Reshaping a nanobody against a DUF551 domain-containing protein

The target, a DUF551 domain-containing protein: MTEQTFKIKPIDVPGDLDSYWFHPDIAKHDTITDGAEHYTNEQWLQLKKNLGIEIIYDHWDYQDIPEIPSDDSADWSNWKPVPPEEGLFLIAAYDTEDGPVLWWAKEKEEG

The starting binder, a 113-residue nanobody (VHH): QVQLVESGGGLVQPGRSLRLSCAASGYTVSNYRNAWYRQAPGKQRELVASIFKGGRTKYADSVKGRFTISRDNGKNTVYLQMNSLKPEDTAVYYCNVMGNDYWGQGTQVTVSS

A model of the two together, with the target as the first chain:
Amino acid sequence: MTEQTFKIKPIDVPGDLDSYWFHPDIAKHDTITDGAEHYTNEQWLQLKKNLGIEIIYDHWDYQDIPEIPSDDSADWSNWKPVPPEEGLFLIAAYDTEDGPVLWWAKEKEEG
Amino acid sequence: QVQLVESGGGLVQPGRSLRLSCAASGYTVSNYRNAWYRQAPGKQRELVASIFKGGRTKYADSVKGRFTISRDNGKNTVYLQMNSLKPEDTAVYYCNVMGNDYWGQGTQVTVSS
């Protein structure tokens, strides 16, 4: 039941997200079922707890990202996503059938 | 402190219309994908409609052509216009943002003769 007091930190984001990039510490701390495309609510809450942060789930429409070619939607090399709010850092980027998803880390408020 | 408050639900006869509102605070609706879900008794919550940052919309097949999601950025509010309502649309409707993290308390829609 007791968890480590880990807190994920920003790292240099790759210049090319390659339609699949996860901060290397995520895999050490998630409980997602191998091969699953979706977290259960419990797995998502546990991941946020294990990483020591709030995660902002930021789902895009490909049509809003002109830097991604319409004829090669896996080519994210020109996309440099801007956070939706100040004080966020990117920890994941991946493709879904309904468009790209980004995870932005936001430190939990300490009171 | 994201908050979502739904309103506009009610009891209506089949074929009638309702407009749901989701008043949002703690974030700017145009900066995120916003969605409406619904949950009927004994069923899983299902996606009904979404509106993306750039305004593109997507719909569940069961509501295409009858429902329209929209937003008013000046009022920071998301809407669901529901036309040609059917008994199968009876459910609690929830607005949602940021994946599974933020939900309103829901508004009941009941379509019955």
């Amino acid at each position: 039941m007791t968890e480590q007091t880990f807190k994920i930190k920003p790292i240099d984001v790759p210049g090319d997200l390659d339609s699949y990039w996860f901060h290397p510490d995520i895999a050490k701390h998630d409980t997602i079922t191998d091969g699953a495309e979706h977290y259960t609510n419990e797995q998502w809450l546990q991941l946020k707890k294990n990483l020591g942060i709030e995660i902002i789930y930021d789902h895009w429409d490909y049509q809003d990202i002109p830097e991604i070619p319409s004829d090669d939607s896996a080519d994210w090399s020109n996309w440099k996503p801007v956070p939706p709010e100040e004080g966020l850092f990117l920890i994941a980027a991946y493709d879904t059938e309904d468009g790209p998803v980004l995870w932005w880390a936001k430190e939990k408020e300490e009171g | 402190q994201v908050q979502l408050v739904e309103s506009g639900g009610g009891l209506v006869q089949p074929g009638r219309s309702l407009r749901l509102s989701c008043a949002a605070s703690g974030y700017t609706v145009s900066n995120y994908r916003n969605a409406w879900y619904r949950q009927a008794p004994g069923k899983q919550r299902e996606l009904v409609a979404s509106i993306f940052k750039g305004g593109r919309t997507k719909y569940a097949d069961s509501v295409k052509g009858r429902f329209t999601i929209s937003r008013d950025n000046g009022k920071n509010t998301v809407y669901l216009q529901m036309n040609s309502l059917k008994p199968e649309d009876t459910a609690v409707y929830y607005c949602n943002v940021m994946g599974n993290d933020y939900w309103g308390q829901g508004t009941q829609v009941t379509v019955s003769s």

The site centred on a target strand, Ile55 to Trp60, bordered by a helical patch bearing Trp44 and Lys48 and by loops bearing Pro84 and the acidic Asp61, Asp64, Glu85 and Asp98. All three of the binder's recognition loops, CDR1, CDR2 and CDR3, reached it. Numbering is sequential along each chain and follows no antibody scheme. All structures and binding effects here were computed, and none was measured.

Trial 1. The replacement p.Arg33Tyr altered a CDR1 arginine that rested against target His59. The predicted verdict was a severely impaired binder, so the starting sequence remained the working design. Tyrosine also lay against His59, leaving the loss unexplained by contacts, although arginine's charge may have suited this acidic target.

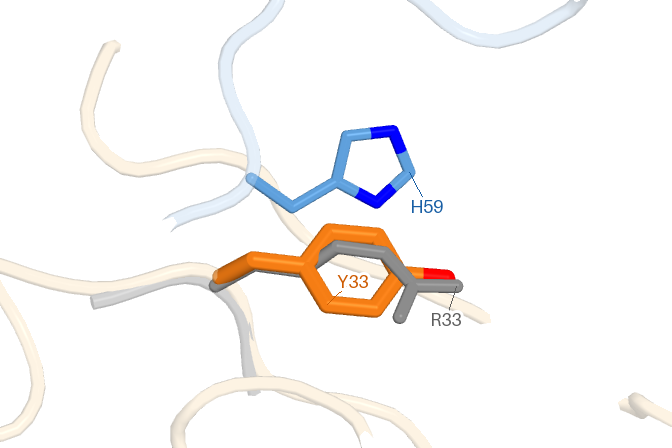
The binder's p.Arg33Tyr replacement, with the old side chain in gray, the new one in orange and target His59 in blue. In every panel, a dashed line is a polar contact in that particular model; only those that persist from model to model count as bonds in the text.

Trial 2. In CDR2, p.Phe52Tyr added a hydroxyl to a ring that contacted target His59, Trp60 and Asp61. The model suggested little effect on recognition, and phenylalanine stayed. Tyrosine kept Trp60 and Asp61 but lost His59, while binder Asn31 gained a hydrogen bond to the backbone of target Pro84. Such gains and losses may have cancelled.

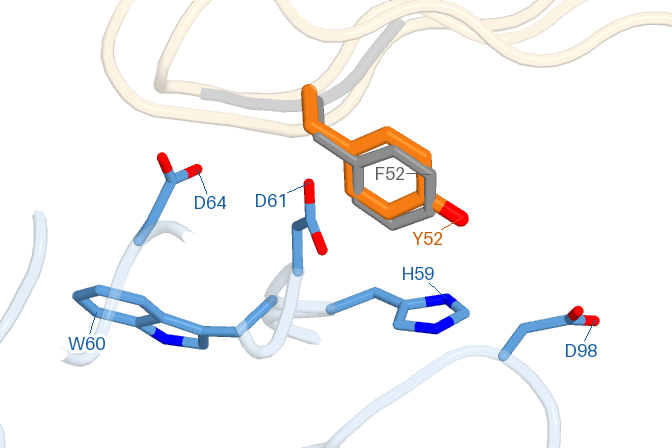
Binder p.Phe52Tyr with target His59, Trp60 and Asp61.

Trial 3. In CDR3, p.Met98Phe replaced a methionine lying against target Ile56. The computed effect on binding was roughly neutral, and methionine was retained. Phenylalanine met the same isoleucine, suggesting that either hydrophobic side chain could serve.

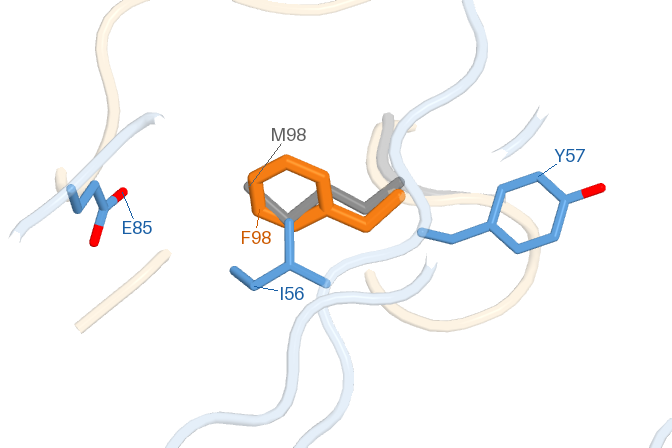
Binder p.Met98Phe with target Ile56, Tyr57 and Glu85.

Trial 4. The replacement p.Tyr32Leu removed a CDR1 tyrosine that touched target Ile56 and Pro84 and hydrogen-bonded to Glu85. The prediction was an essentially equivalent binder, which was not adopted. Leucine kept the nonpolar contacts and reached target Asp58, and binder Asn31 bonded to the Pro84 backbone. These additions perhaps offset the lost bond to Glu85.

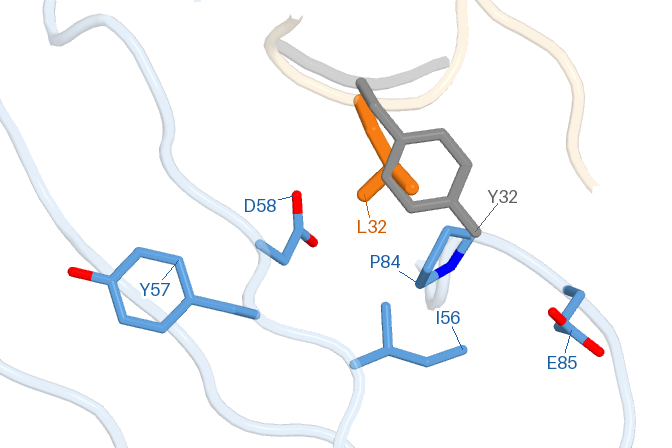
Binder p.Tyr32Leu with target Ile56, Asp58, Pro84 and Glu85.

Trial 5. In CDR2, p.Arg56Ser shortened a side chain that lay along target Asp61 and Gln63 and formed a salt bridge with Asp61. The model suggested enhanced recognition, and this became the working design. Serine hydrogen-bonded to target Asp61 and Asp64, with a backbone bond to Asp64 as well. Binder Lys58 gained a salt bridge to Asp61 and binder Asn31 bonded to the target's Pro84 backbone, although binder Gly54 lost its bond to Asp64. A small polar residue probably fitted this acidic loop more closely while letting lysine take over the charge pairing.

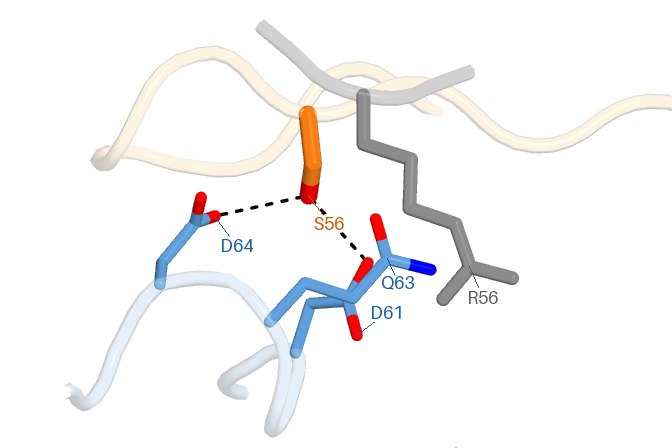
Binder p.Arg56Ser with target Asp61, Gln63 and Asp64.

Trial 6. The replacement p.Met98Arg put a positive charge where methionine now only grazed target Ile56, Tyr57 and Glu85. The predicted effect was unfavorable for binding, and it was dropped. Arginine contacted Ile56 and formed a salt bridge with target Glu54. That pairing may not have repaid the cost of drawing a charge out of water beside a hydrophobic residue.

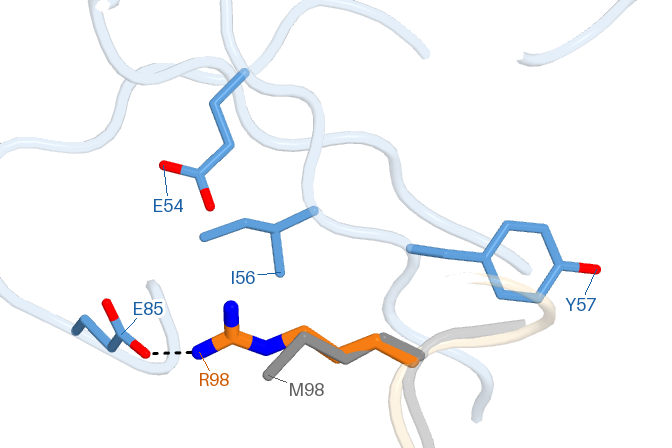
Binder p.Met98Arg with target Glu54, Ile56, Tyr57 and Glu85.

Trial 7. In CDR3, p.Asp101Tyr replaced an aspartate that hydrogen-bonded to target Trp44 and formed a salt bridge with Lys48. The computed verdict was a greatly impaired binder, so aspartate stayed. Tyrosine merely brushed target Trp44, Lys48 and Glu54. A bulky neutral ring apparently could not stand in for a carboxylate that both accepted a hydrogen bond and paired with a positive charge.

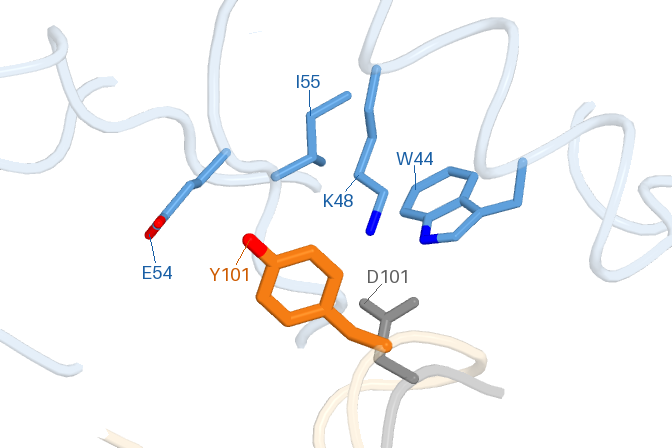
Binder p.Asp101Tyr with target Trp44, Lys48 and Glu54.

Trial 8. The replacement p.Gly99Leu added a side chain to a CDR3 glycine in marginal contact with target Tyr57. The model suggested that it hindered recognition, and glycine was kept. Leucine settled against target Trp44 and Tyr57, so the contacts alone did not explain the decline. The loop may have needed glycine's small size or backbone freedom.

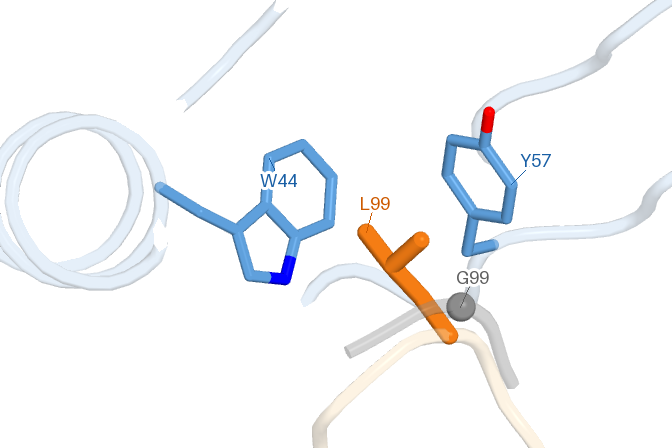
Binder p.Gly99Leu with target Trp44 and Tyr57.

Trial 9. In CDR2, p.Lys53His exchanged a lysine that formed a salt bridge with target Asp58 and leaned on Trp60. The predicted effect was favorable for binding, and His53 joined Ser56 in the working design. Histidine stayed against Trp60 and hydrogen-bonded to both it and Asp58. Binder His53, Gly54 and Gly55 gained backbone hydrogen bonds to target Asp64, while Ser56 lost its side-chain bond there. The compact polar ring probably helped the whole loop settle around that aspartate.

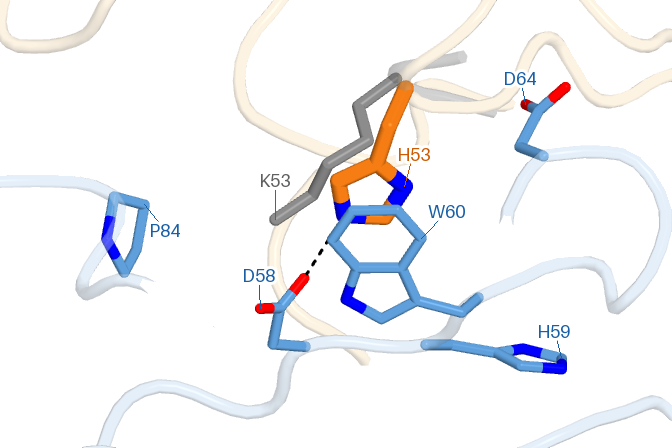
Binder p.Lys53His with target Asp58, Trp60 and Asp64.

Trial 10. The replacement p.Met98Glu introduced a negative charge where methionine again rested on target Ile56. The modelled verdict was a severely impaired binder, which was discarded. Glutamate left Ile56 and only skimmed target Tyr57 and His59. Despite some gains elsewhere, binder His53, Gly55 and Ser56 lost their backbone bonds to target Asp64. Together with the arginine result, this suggested that the position preferred nonpolar side chains, with an acid especially ill suited to an acidic surface.

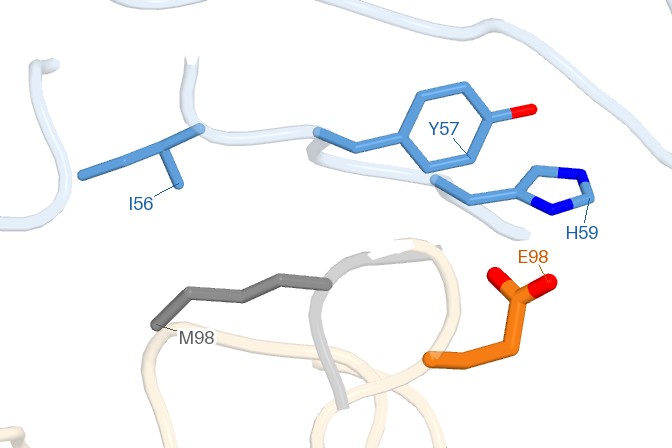
Binder p.Met98Glu with target Ile56, Tyr57 and His59.

Trial 11. With p.His53Phe, a nonpolar ring replaced the histidine that bonded to target Asp58 and Trp60. The model suggested greatly hindered recognition, and histidine remained. Phenylalanine still touched Trp60 but made neither hydrogen bond. The binder shifted on the target, and its positions 53, 55 and 56 lost their backbone bonds to target Asp64. Histidine's polar nitrogens therefore seemed to matter more than its aromatic character.

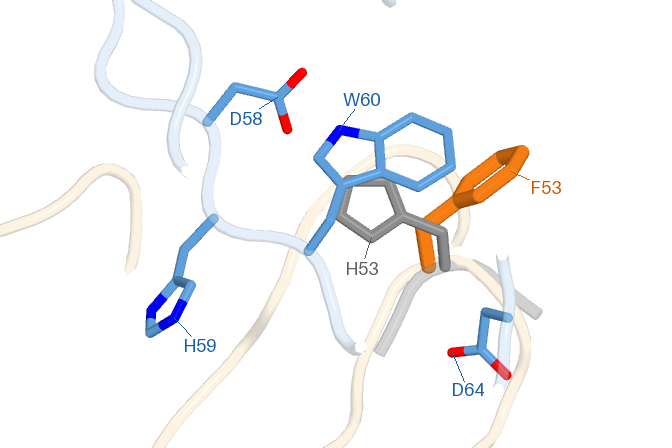
Binder p.His53Phe with target Asp58, Trp60 and Asp64.

Trial 12. The replacement p.Met98Phe recurred, now alongside binder His53 and Ser56, at the methionine contacting target Ile56. Its expected effect on binding was about neutral, leaving the working design unchanged. Phenylalanine preserved that contact, consistent with hydrophobicity counting for more than exact shape here.

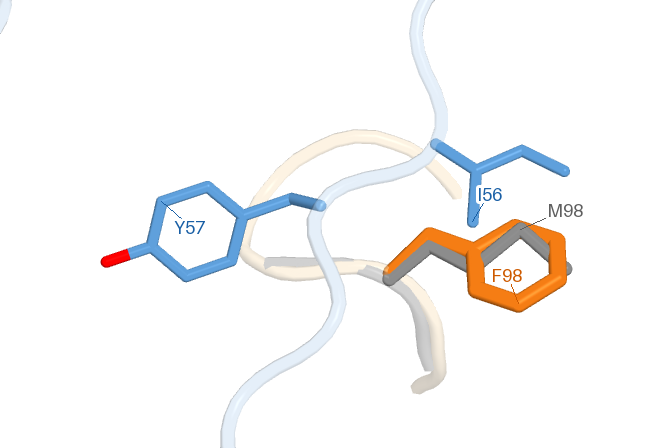
Binder p.Met98Phe with target Ile56 and Tyr57.

Trial 13. In CDR1, p.Asn31Ser shortened the asparagine that hydrogen-bonded to the backbone of target Pro84. The predicted verdict was a comparable binder, and asparagine stayed. Serine lost the bond and made only glancing contact with target Asp58 and Pro84, which implied that the bond contributed little.

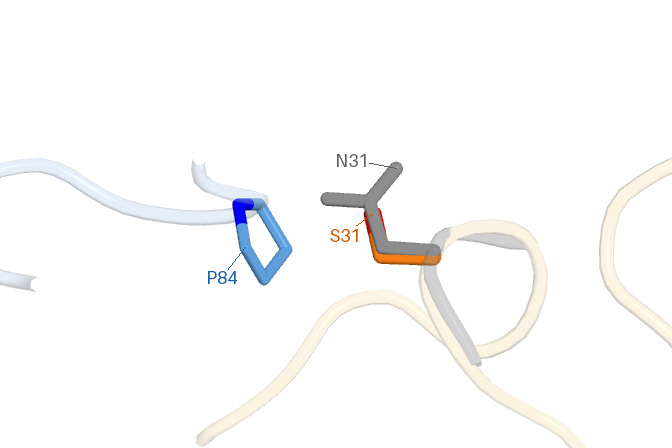
Binder p.Asn31Ser with target Pro84.

Trial 14. The replacement p.Arg33Tyr was repeated on the current working design, where arginine still lay against target His59. The model suggested that it strongly hindered recognition, and arginine was retained. The variant could not be placed reliably on the target, so no contacts could be interpreted. Poor results in both backgrounds pointed to a need for arginine's charge or flexible shape.

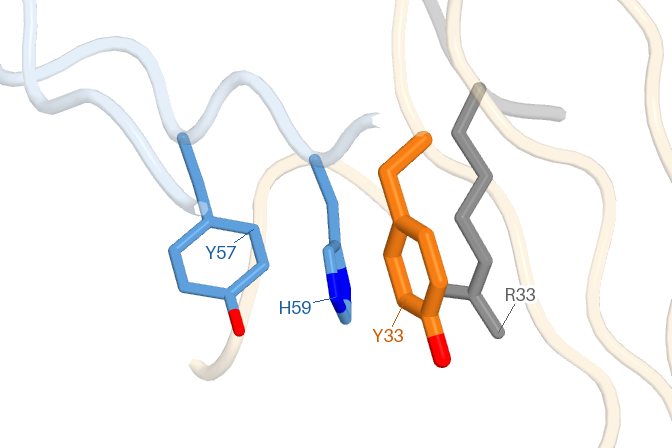
Binder p.Arg33Tyr with target Tyr57 and His59.

Trial 15. The replacement p.Phe52Tyr also returned, at the ring lying against target His59, Trp60 and Asp61. The computed effect was close to neutral for binding, and it was not carried forward. Tyrosine kept all these contacts, so the ring probably did the work and the hydroxyl added little.

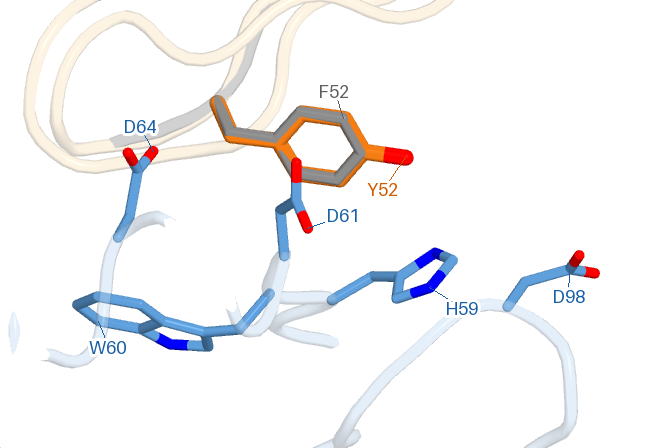
Binder p.Phe52Tyr with target His59, Trp60 and Asp61.

Trial 16. With p.His53Gln, an amide replaced the histidine that bonded to target Asp58 and Trp60 and, through its backbone, to Asp64. The prediction was a roughly equivalent binder, and histidine stayed. Glutamine rested on Trp60 and hydrogen-bonded to Asp58 and the backbone of target His59. Set beside lysine and phenylalanine, it suggested that this position suited a medium-sized polar group able to bond to both Asp58 and a neighbouring residue.

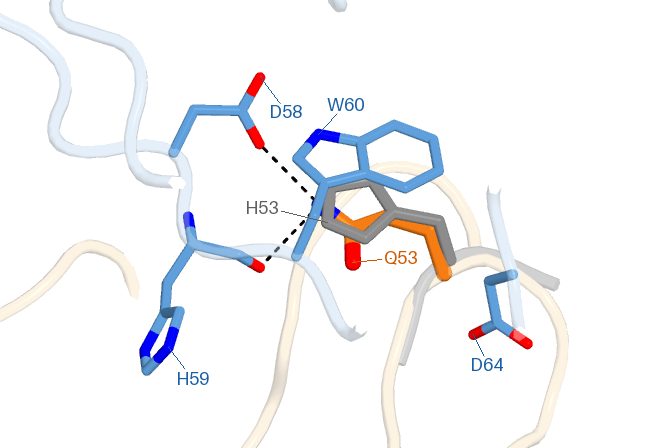
Binder p.His53Gln with target Asp58, His59, Trp60 and Asp64.

The best design overall carried p.Lys53His and p.Arg56Ser. It was predicted to be a far better binder than the starting nanobody, and its interface was modelled with confidence.

Its sequence was: QVQLVESGGGLVQPGRSLRLSCAASGYTVSNYRNAWYRQAPGKQRELVASIFHGGSTKYADSVKGRFTISRDNGKNTVYLQMNSLKPEDTAVYYCNVMGNDYWGQGTQVTVSS

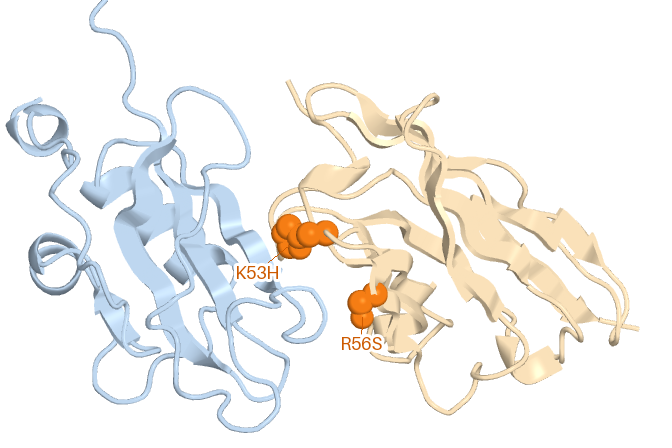
The final complex, with the target in pale blue, the binder in pale orange and the binder's His53 and Ser56 side chains as orange spheres.

Against this target, the predictions favored a CDR2 rich in hydrogen bonds over one with long basic side chains at positions 53 and 56. That meant histidine or glutamine at binder position 53, facing target Asp58 and Trp60, and serine at 56, facing target Asp61. In the best design, the loop's backbone engaged target Asp64 and binder Lys58 paired with Asp61. Elsewhere on the binder, the predictions favored arginine at 33, phenylalanine or tyrosine at 52, hydrophobic methionine or phenylalanine at 98, glycine at 99, and aspartate at 101 for target Trp44 and Lys48. Serine at binder position 31 and leucine at 32 were tolerated. The choices to avoid were tyrosine at 33 or 101, a nonpolar ring at 53, either charge at 98, and leucine's bulk at 99.